# Editing a minibinder against a haloacid dehalogenase-like hydrolase

The starting design is a 76-residue minibinder that lays its first two helices against a haloacid dehalogenase-like hydrolase from Pirellulaceae.

Starting design: SREAIKAKAKAELRELFRDFVTFVAEIGDDTEEDREAAMRTGREDLRRQTPLSDEEIERLVDEAFAEVEAEARRAQ

Target, possibly one domain of the protein: MERKRIIYIDVDDTLIRTFGTKQIPMTSCVDYVRRMHADGHTLYCWSRGGAEYSRDVAASLGIDECFLGFLPKPDVVLDDRGADLLDYCEFILPSNASNH

Predicted complex (target, then binder):
């Protein structure tokens, strides 16, 4: 069994995409959230749109309970590694969610 | 190879369009404006993510969308 991980999930262009007047759930990414939660990983949902927006979208998709928290994406990060602060992280594009 | 790039691109388009088609069928509200927006999004995705020409992109998008629509009809 792999170590439990901390996973951050974006909202726009990840959990949903907007086509004309419709906001479409991205099924593979929603399924990814459910699988990671079921596997015991800790999930946070974040967006440039803010914590409340992130929560509202997740709730509309029925996956808000999968997340431990909701966050805005930062404007400023004070960190001794600067731009390299996430070098240890695995980055997954939404198109690859079903294969992860 | 260029053929591998096309195959991956088409698979990603089909997934995107399947989500769109499924959702609009579920709510019973499929408009030409929204369909065009979905296809435009698919073209923009490939333009950003691949070295494919505009002609190749347009062909893959049209094929993927048509194939997904046909799949949805057979699943009824």

All structures and binding outcomes here are computed, not measured.

The binder's Leu16, Phe20, Ala37, Ala38 and Thr41 surround target Phe19, which sits on a strand. Binder Phe23 covers target Ile24 and Pro25, while binder Asp19 hydrogen-bonds to target Thr27. Salt bridges link binder Asp29 and Asp34 to target Lys22, and binder Asp45 to target Arg17.

Every edit is to the binder, and each design is built from and compared with the running best.

## Leucine 16 to tyrosine, phenylalanine 20 to methionine, isoleucine 27 to valine

Do these first-helix edits reduce the binder's affinity for the target? Yes, predicted affinity decreases, and the starting design remains the running best.

Binder Tyr16 still meets target Met26 but trades Phe19 for Arg17 and Ile24. Binder Met20 loses target Ile24, and binder Val27 only grazes target Lys22. Looser packing around target Phe19 may be responsible, though no edit can be singled out.

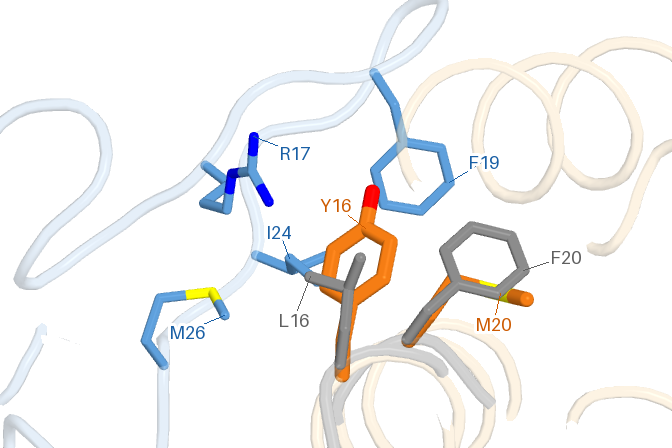
Leucine 16 to tyrosine and phenylalanine 20 to methionine, with old side chains gray, new ones orange, and target Arg17, Phe19, Ile24 and Met26 blue. Only one of the repeated predictions is pictured each time, with dashes for its possible hydrogen bonds; the text goes by what most predictions agree on, which may be fewer bonds.

## Glutamine 49 to glutamate

Would glutamine 49 to glutamate help or hurt the interaction? It is predicted to help, and this design becomes the running best.

Neither side chain makes a lasting contact from this second-helix position, so contacts do not explain the gain. The added negative charge might suit nearby target Arg17.

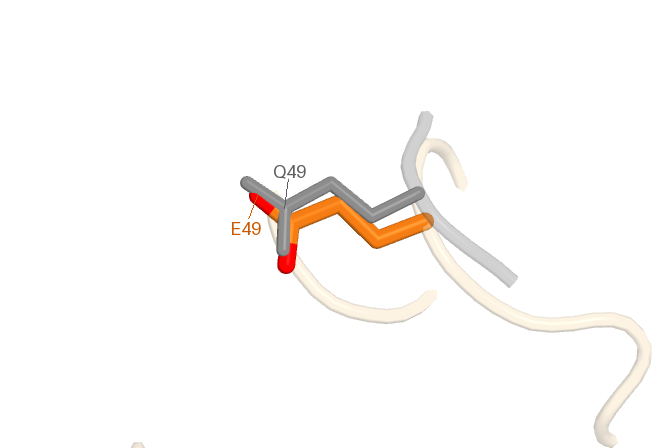
Glutamine 49 to glutamate, with no target residue close enough to draw.

## Arginine 59 to alanine

What does arginine 59 to alanine do to affinity? It leaves predicted affinity about the same, and the edit is not kept.

This position lies on the third helix, where neither residue engages the target. That may be why removing a long, charged side chain matters so little.

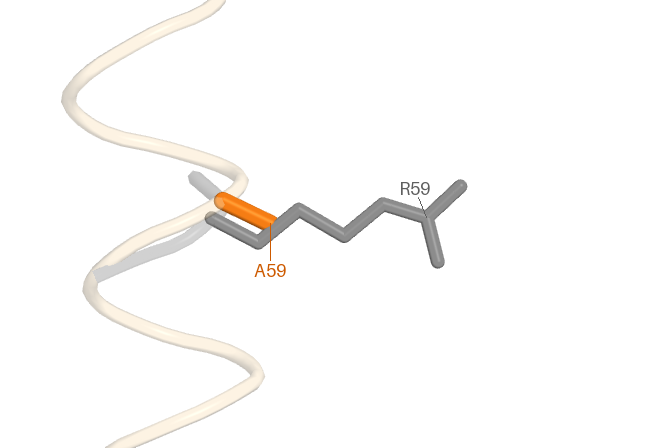
Arginine 59 to alanine, with no target residue near enough to show.

## Aspartate 34 to glutamine

What happens to binding when the binder carries aspartate 34 to glutamine? Modelled binding deteriorates sharply, so the aspartate stays.

From the second helix, binder Asp34 hydrogen-bonds to the backbone and side chain of target Thr21 and forms a salt bridge with target Lys22. Glutamine still leans on that lysine but makes none of these polar links. The site seems to need a short, negatively charged side chain.

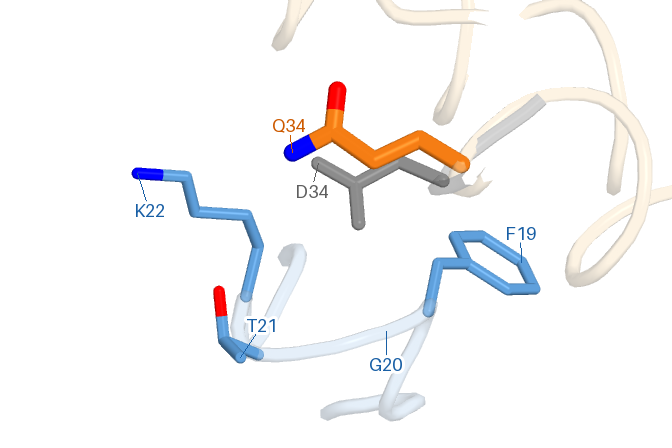
Aspartate 34 to glutamine, beside target Phe19, Gly20, Thr21 and Lys22.

## Threonine 31 to aspartate, aspartate 34 to tyrosine, alanine 38 to isoleucine

Would this variant be a stronger or a weaker candidate for binding? Much weaker, by prediction, and the running best is unchanged.

The binder cannot be placed reliably, so its new contacts are unknown. Previously, its loop residue Thr31 skimmed target Lys22, and its Ala38 lay against target Phe19. Losing the polar links of binder Asp34 is a plausible cause, though the bulkier isoleucine could contribute.

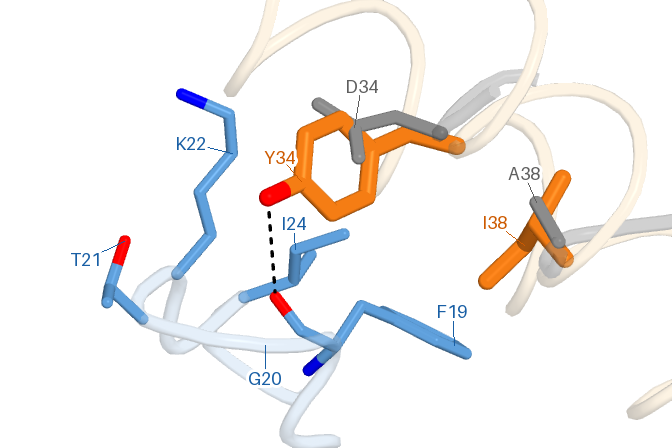
Aspartate 34 to tyrosine and alanine 38 to isoleucine, with target Phe19, Thr21, Lys22 and Ile24.

## Alanine 38 to glutamine

Does alanine 38 to glutamine reduce affinity? Yes, computed affinity falls steeply, and the alanine is retained.

Like alanine, glutamine touches target Phe19 from the second helix. However, binder Phe20 loses that ring, and binder Leu16 loses target Met26. A longer, polar side chain probably disturbs a hydrophobic cluster that can close tightly around a methyl group.

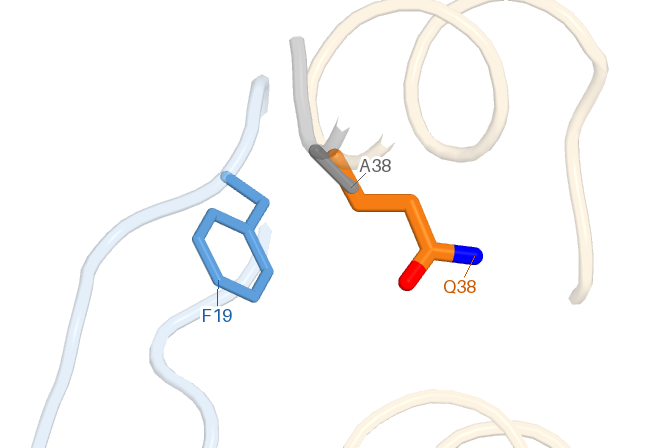
Alanine 38 to glutamine, next to target Phe19.

## Isoleucine 27 to leucine, aspartate 29 to histidine, alanine 37 to methionine

Would these edits help or hurt the interaction? They are predicted to hurt badly, and none is carried forward.

No dependable arrangement of the complex emerges. In the running best, binder Ile27 and the loop residue Asp29 meet target Lys22, while binder Ala37 meets target Phe19. Histidine removes the negative charge of a salt bridge and methionine adds bulk, but this design cannot separate their effects.

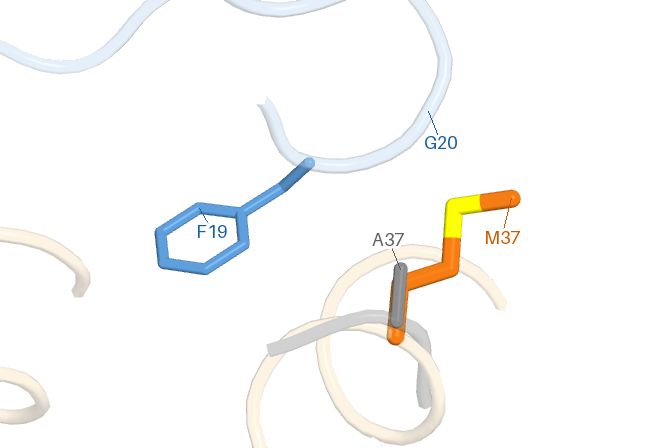
Alanine 37 to methionine, with target Phe19 and Gly20.

## Alanine 37 to methionine

What does alanine 37 to methionine do to affinity on its own? It greatly reduces predicted affinity, so the running best stands.

Methionine keeps the contact with target Phe19, but binder Asp34, a helical turn away, loses its hydrogen bonds to target Thr21. The extra bulk may hold the helix off the target's loop. This edit alone could account for the previous design's decline.

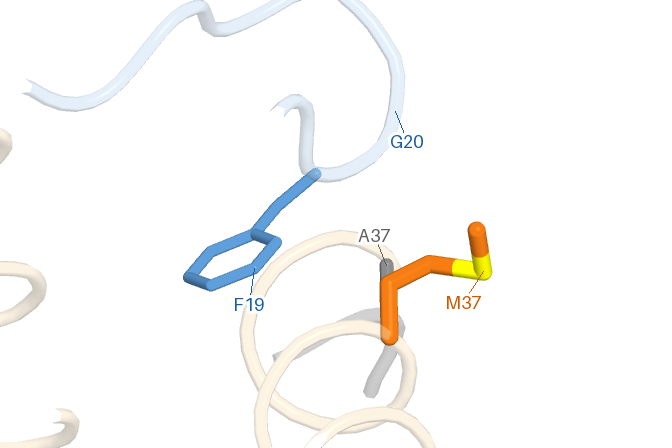
Alanine 37 to methionine as a single edit, near target Phe19 and Gly20.

## Glutamate 12 to methionine

What happens to binding with glutamate 12 to methionine? Modelled binding improves, and the edit joins Glu49 in the running best.

Both side chains rest against target Ser95 from the first helix. The new contacts appear elsewhere: binder Lys8 and Glu15 hydrogen-bond to target Asn96 and Ser98, respectively, and binder Glu49 reaches target Leu93. A flexible, uncharged side chain may let this edge of the interface settle closer.

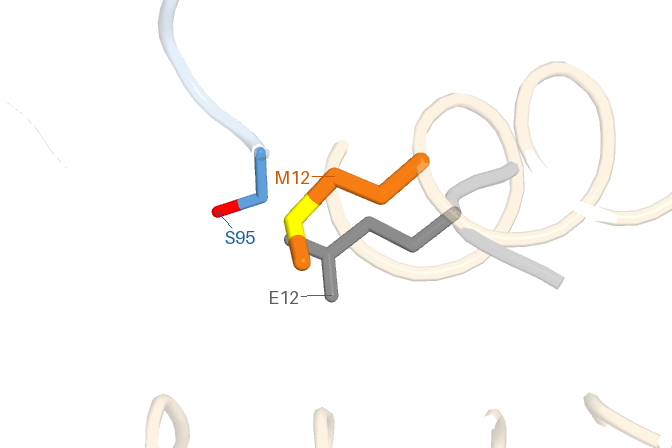
Glutamate 12 to methionine, beside target Ser95.

## Methionine 12 to threonine, aspartate 34 to glutamine, aspartate 45 to glutamine

Would these edits make a stronger or a weaker candidate? A far weaker one is predicted, and they are dropped.

The binder's position becomes uncertain. The edits shorten the side chain facing target Ser95 and neutralize acids that paired with target Lys22 and Arg17. Glutamine at binder position 34 is already damaging alone, so the cost of the other edits is unclear.

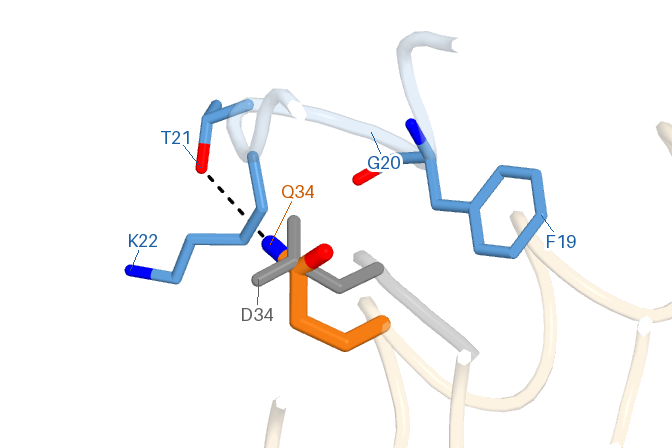
Aspartate 34 to glutamine, with target Phe19, Gly20, Thr21 and Lys22.

## Lysine 6 to arginine, phenylalanine 20 to tyrosine, isoleucine 27 to valine

Do these first-helix edits reduce affinity? No, predicted affinity increases, and all three enter the running best.

Binder Tyr20 preserves the aromatic contact with target Phe19 and Ile24, binder Val27 still meets target Lys22, and position 6 makes no regular contact either way. Binder Asp29 loses its packing and backbone hydrogen bond with target Lys22, so the contacts do not explain the gain or assign credit. Val27 also appears in the first design, showing that an edit from a losing combination can belong to a winning one.

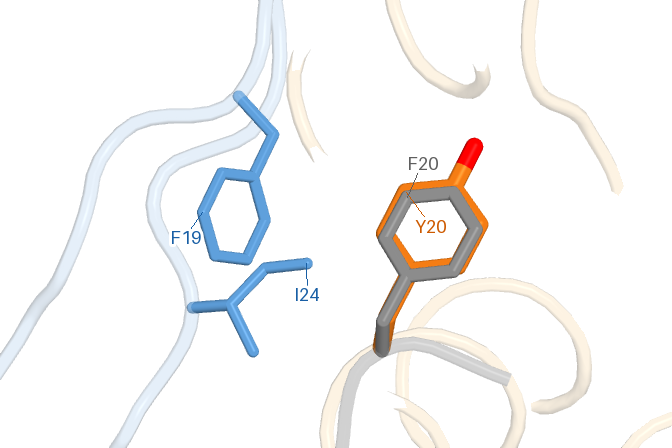
Phenylalanine 20 to tyrosine, alongside target Phe19 and Ile24.

## Aspartate 19 to serine, phenylalanine 23 to methionine, glutamate 49 to asparagine

Would this combination help or hurt? It hurts the modelled interaction severely and is discarded.

Before the edits, binder Asp19 holds target Met26 and Thr27, binder Phe23 spans target Lys22, Ile24 and Pro25, and binder Glu49 touches target Leu93 and hydrogen-bonds to Ser95. Afterward, there is no trustworthy placement to inspect. Shorter polar side chains and the loss of a flat ring may weaken several regions at once.

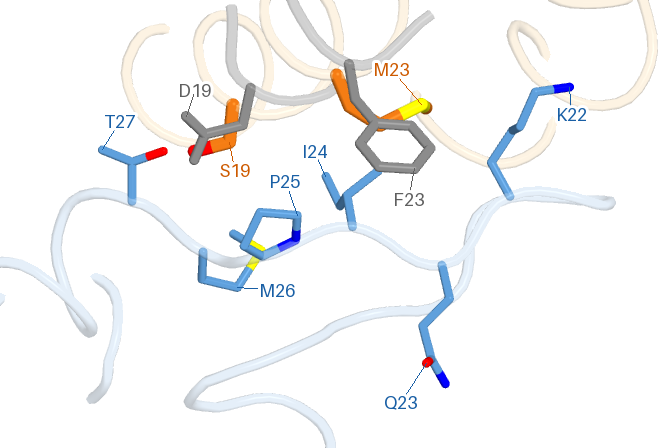
Aspartate 19 to serine and phenylalanine 23 to methionine, with target Lys22 through Thr27.

## Aspartate 45 to tryptophan

What does aspartate 45 to tryptophan do to affinity? It cuts computed affinity sharply, and the aspartate remains.

This second-helix position exchanges its salt bridge to target Arg17 for contact with target Ser95. Binder Asp29 and Asp34 gain contacts with target Lys22 and Thr21, respectively, but these apparently cannot replace the charge pair.

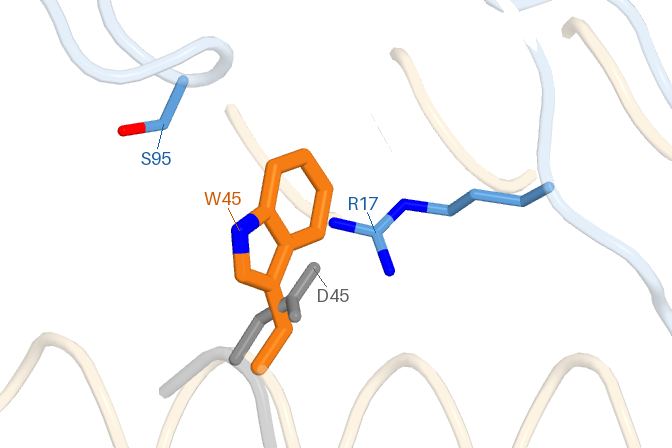
Aspartate 45 to tryptophan, with target Arg17 and Ser95.

## Lysine 8 to isoleucine, tyrosine 20 to phenylalanine, phenylalanine 23 to asparagine

What happens to binding when the first helix carries these edits? Predicted binding deteriorates greatly, and none is kept.

Binder position 8 loses its faint contact with target Asn96, position 20 loses target Ile24, and position 23 loses target Lys22. The small, polar asparagine still meets target Ile24 and Pro25 but probably suits that hydrophobic surface poorly. Its share of the loss is not isolated.

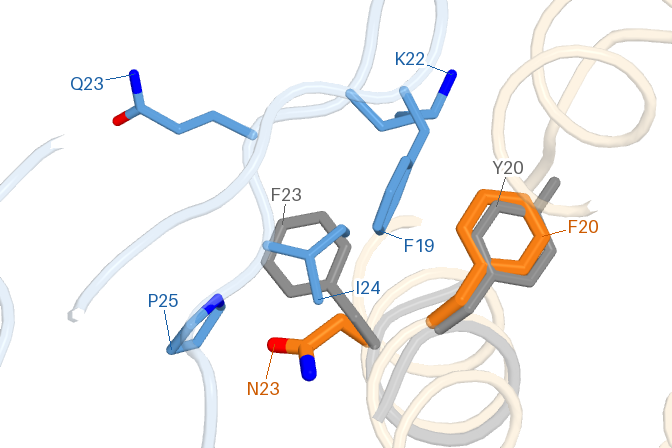
Phenylalanine 23 to asparagine and tyrosine 20 to phenylalanine, near target Phe19, Lys22, Ile24 and Pro25.

## Lysine 8 to leucine

Would lysine 8 to leucine make a stronger or a weaker candidate? Weaker, the prediction suggests, so the lysine stays.

From the first helix, lysine just brushes target Asn96, whereas leucine makes no persistent contact. A long, polar side chain may be useful here, although so faint a contact offers only a partial explanation.

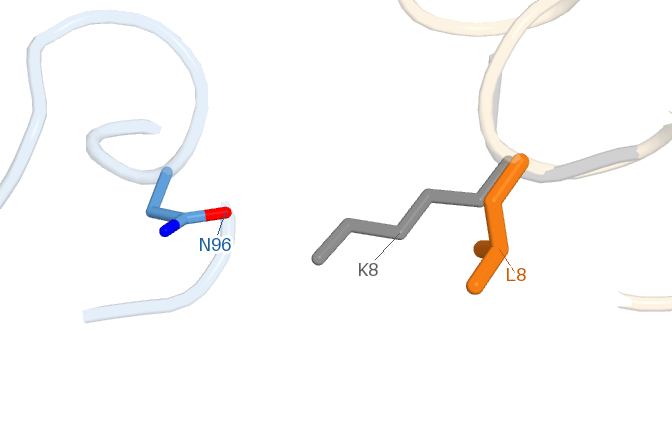
Lysine 8 to leucine, near target Asn96.

## Aspartate 45 to tyrosine

Does aspartate 45 to tyrosine reduce affinity? Yes, predicted affinity drops by a wide margin, leaving the running best in place.

Tyrosine lies against target Arg17 and Ser95 but cannot form the salt bridge. Packing increases elsewhere, and binder Arg48 no longer sits near the like charge of target Arg17, yet neither change compensates. As with tryptophan, losing the acid, perhaps together with adding bulk, seems decisive.

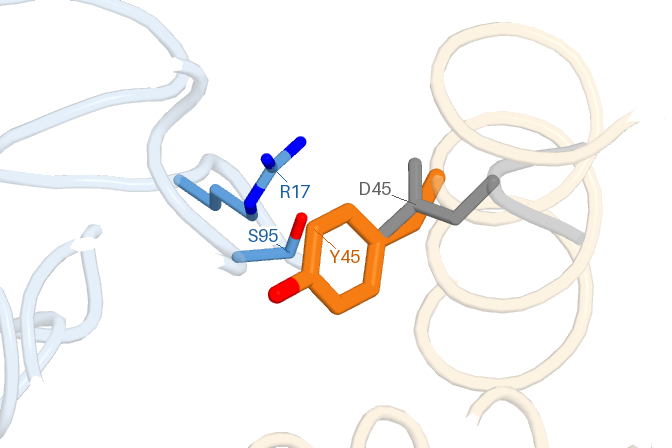
Aspartate 45 to tyrosine, beside target Arg17 and Ser95.

## The overall best design

The best design carries lysine 6 to arginine, glutamate 12 to methionine, phenylalanine 20 to tyrosine, isoleucine 27 to valine and glutamine 49 to glutamate. It is predicted to bind far better than the starting design, with a confidently modelled interface.

Final sequence: SREAIRAKAKAMLRELFRDYVTFVAEVGDDTEEDREAAMRTGREDLRRETPLSDEEIERLVDEAFAEVEAEARRAQ

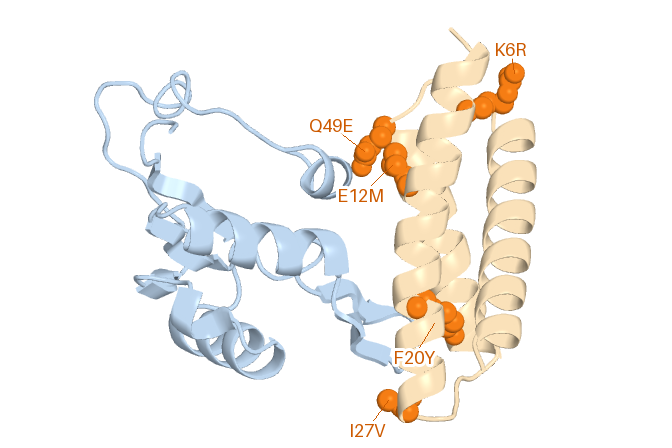
The final complex, with the target pale blue, the binder pale orange and side chains that differ from the start as orange spheres.

## What this target wants from a binder

The predictions favor a close hydrophobic fit around target Phe19, Ile24 and Met26. The binder supplies Leu16, aromatic rings at positions 20 and 23, and small alanines at 37 and 38, though the evidence for the leucine and rings comes only from combined edits.

Around that core, they favor short acids: binder Asp34 for target Thr21 and Lys22, and binder Asp45 for target Arg17. Binder Asp19 and Asp29 also make polar links, but neither is tested alone. Near target Leu93, Ser95 and Asn96, the preferred binder residues are Met12, Glu49 and Lys8.

The predictions argue against enlarging binder Ala37 or Ala38 and against replacing binder Asp34 or Asp45 with larger, neutral residues, even when the replacement adds contacts.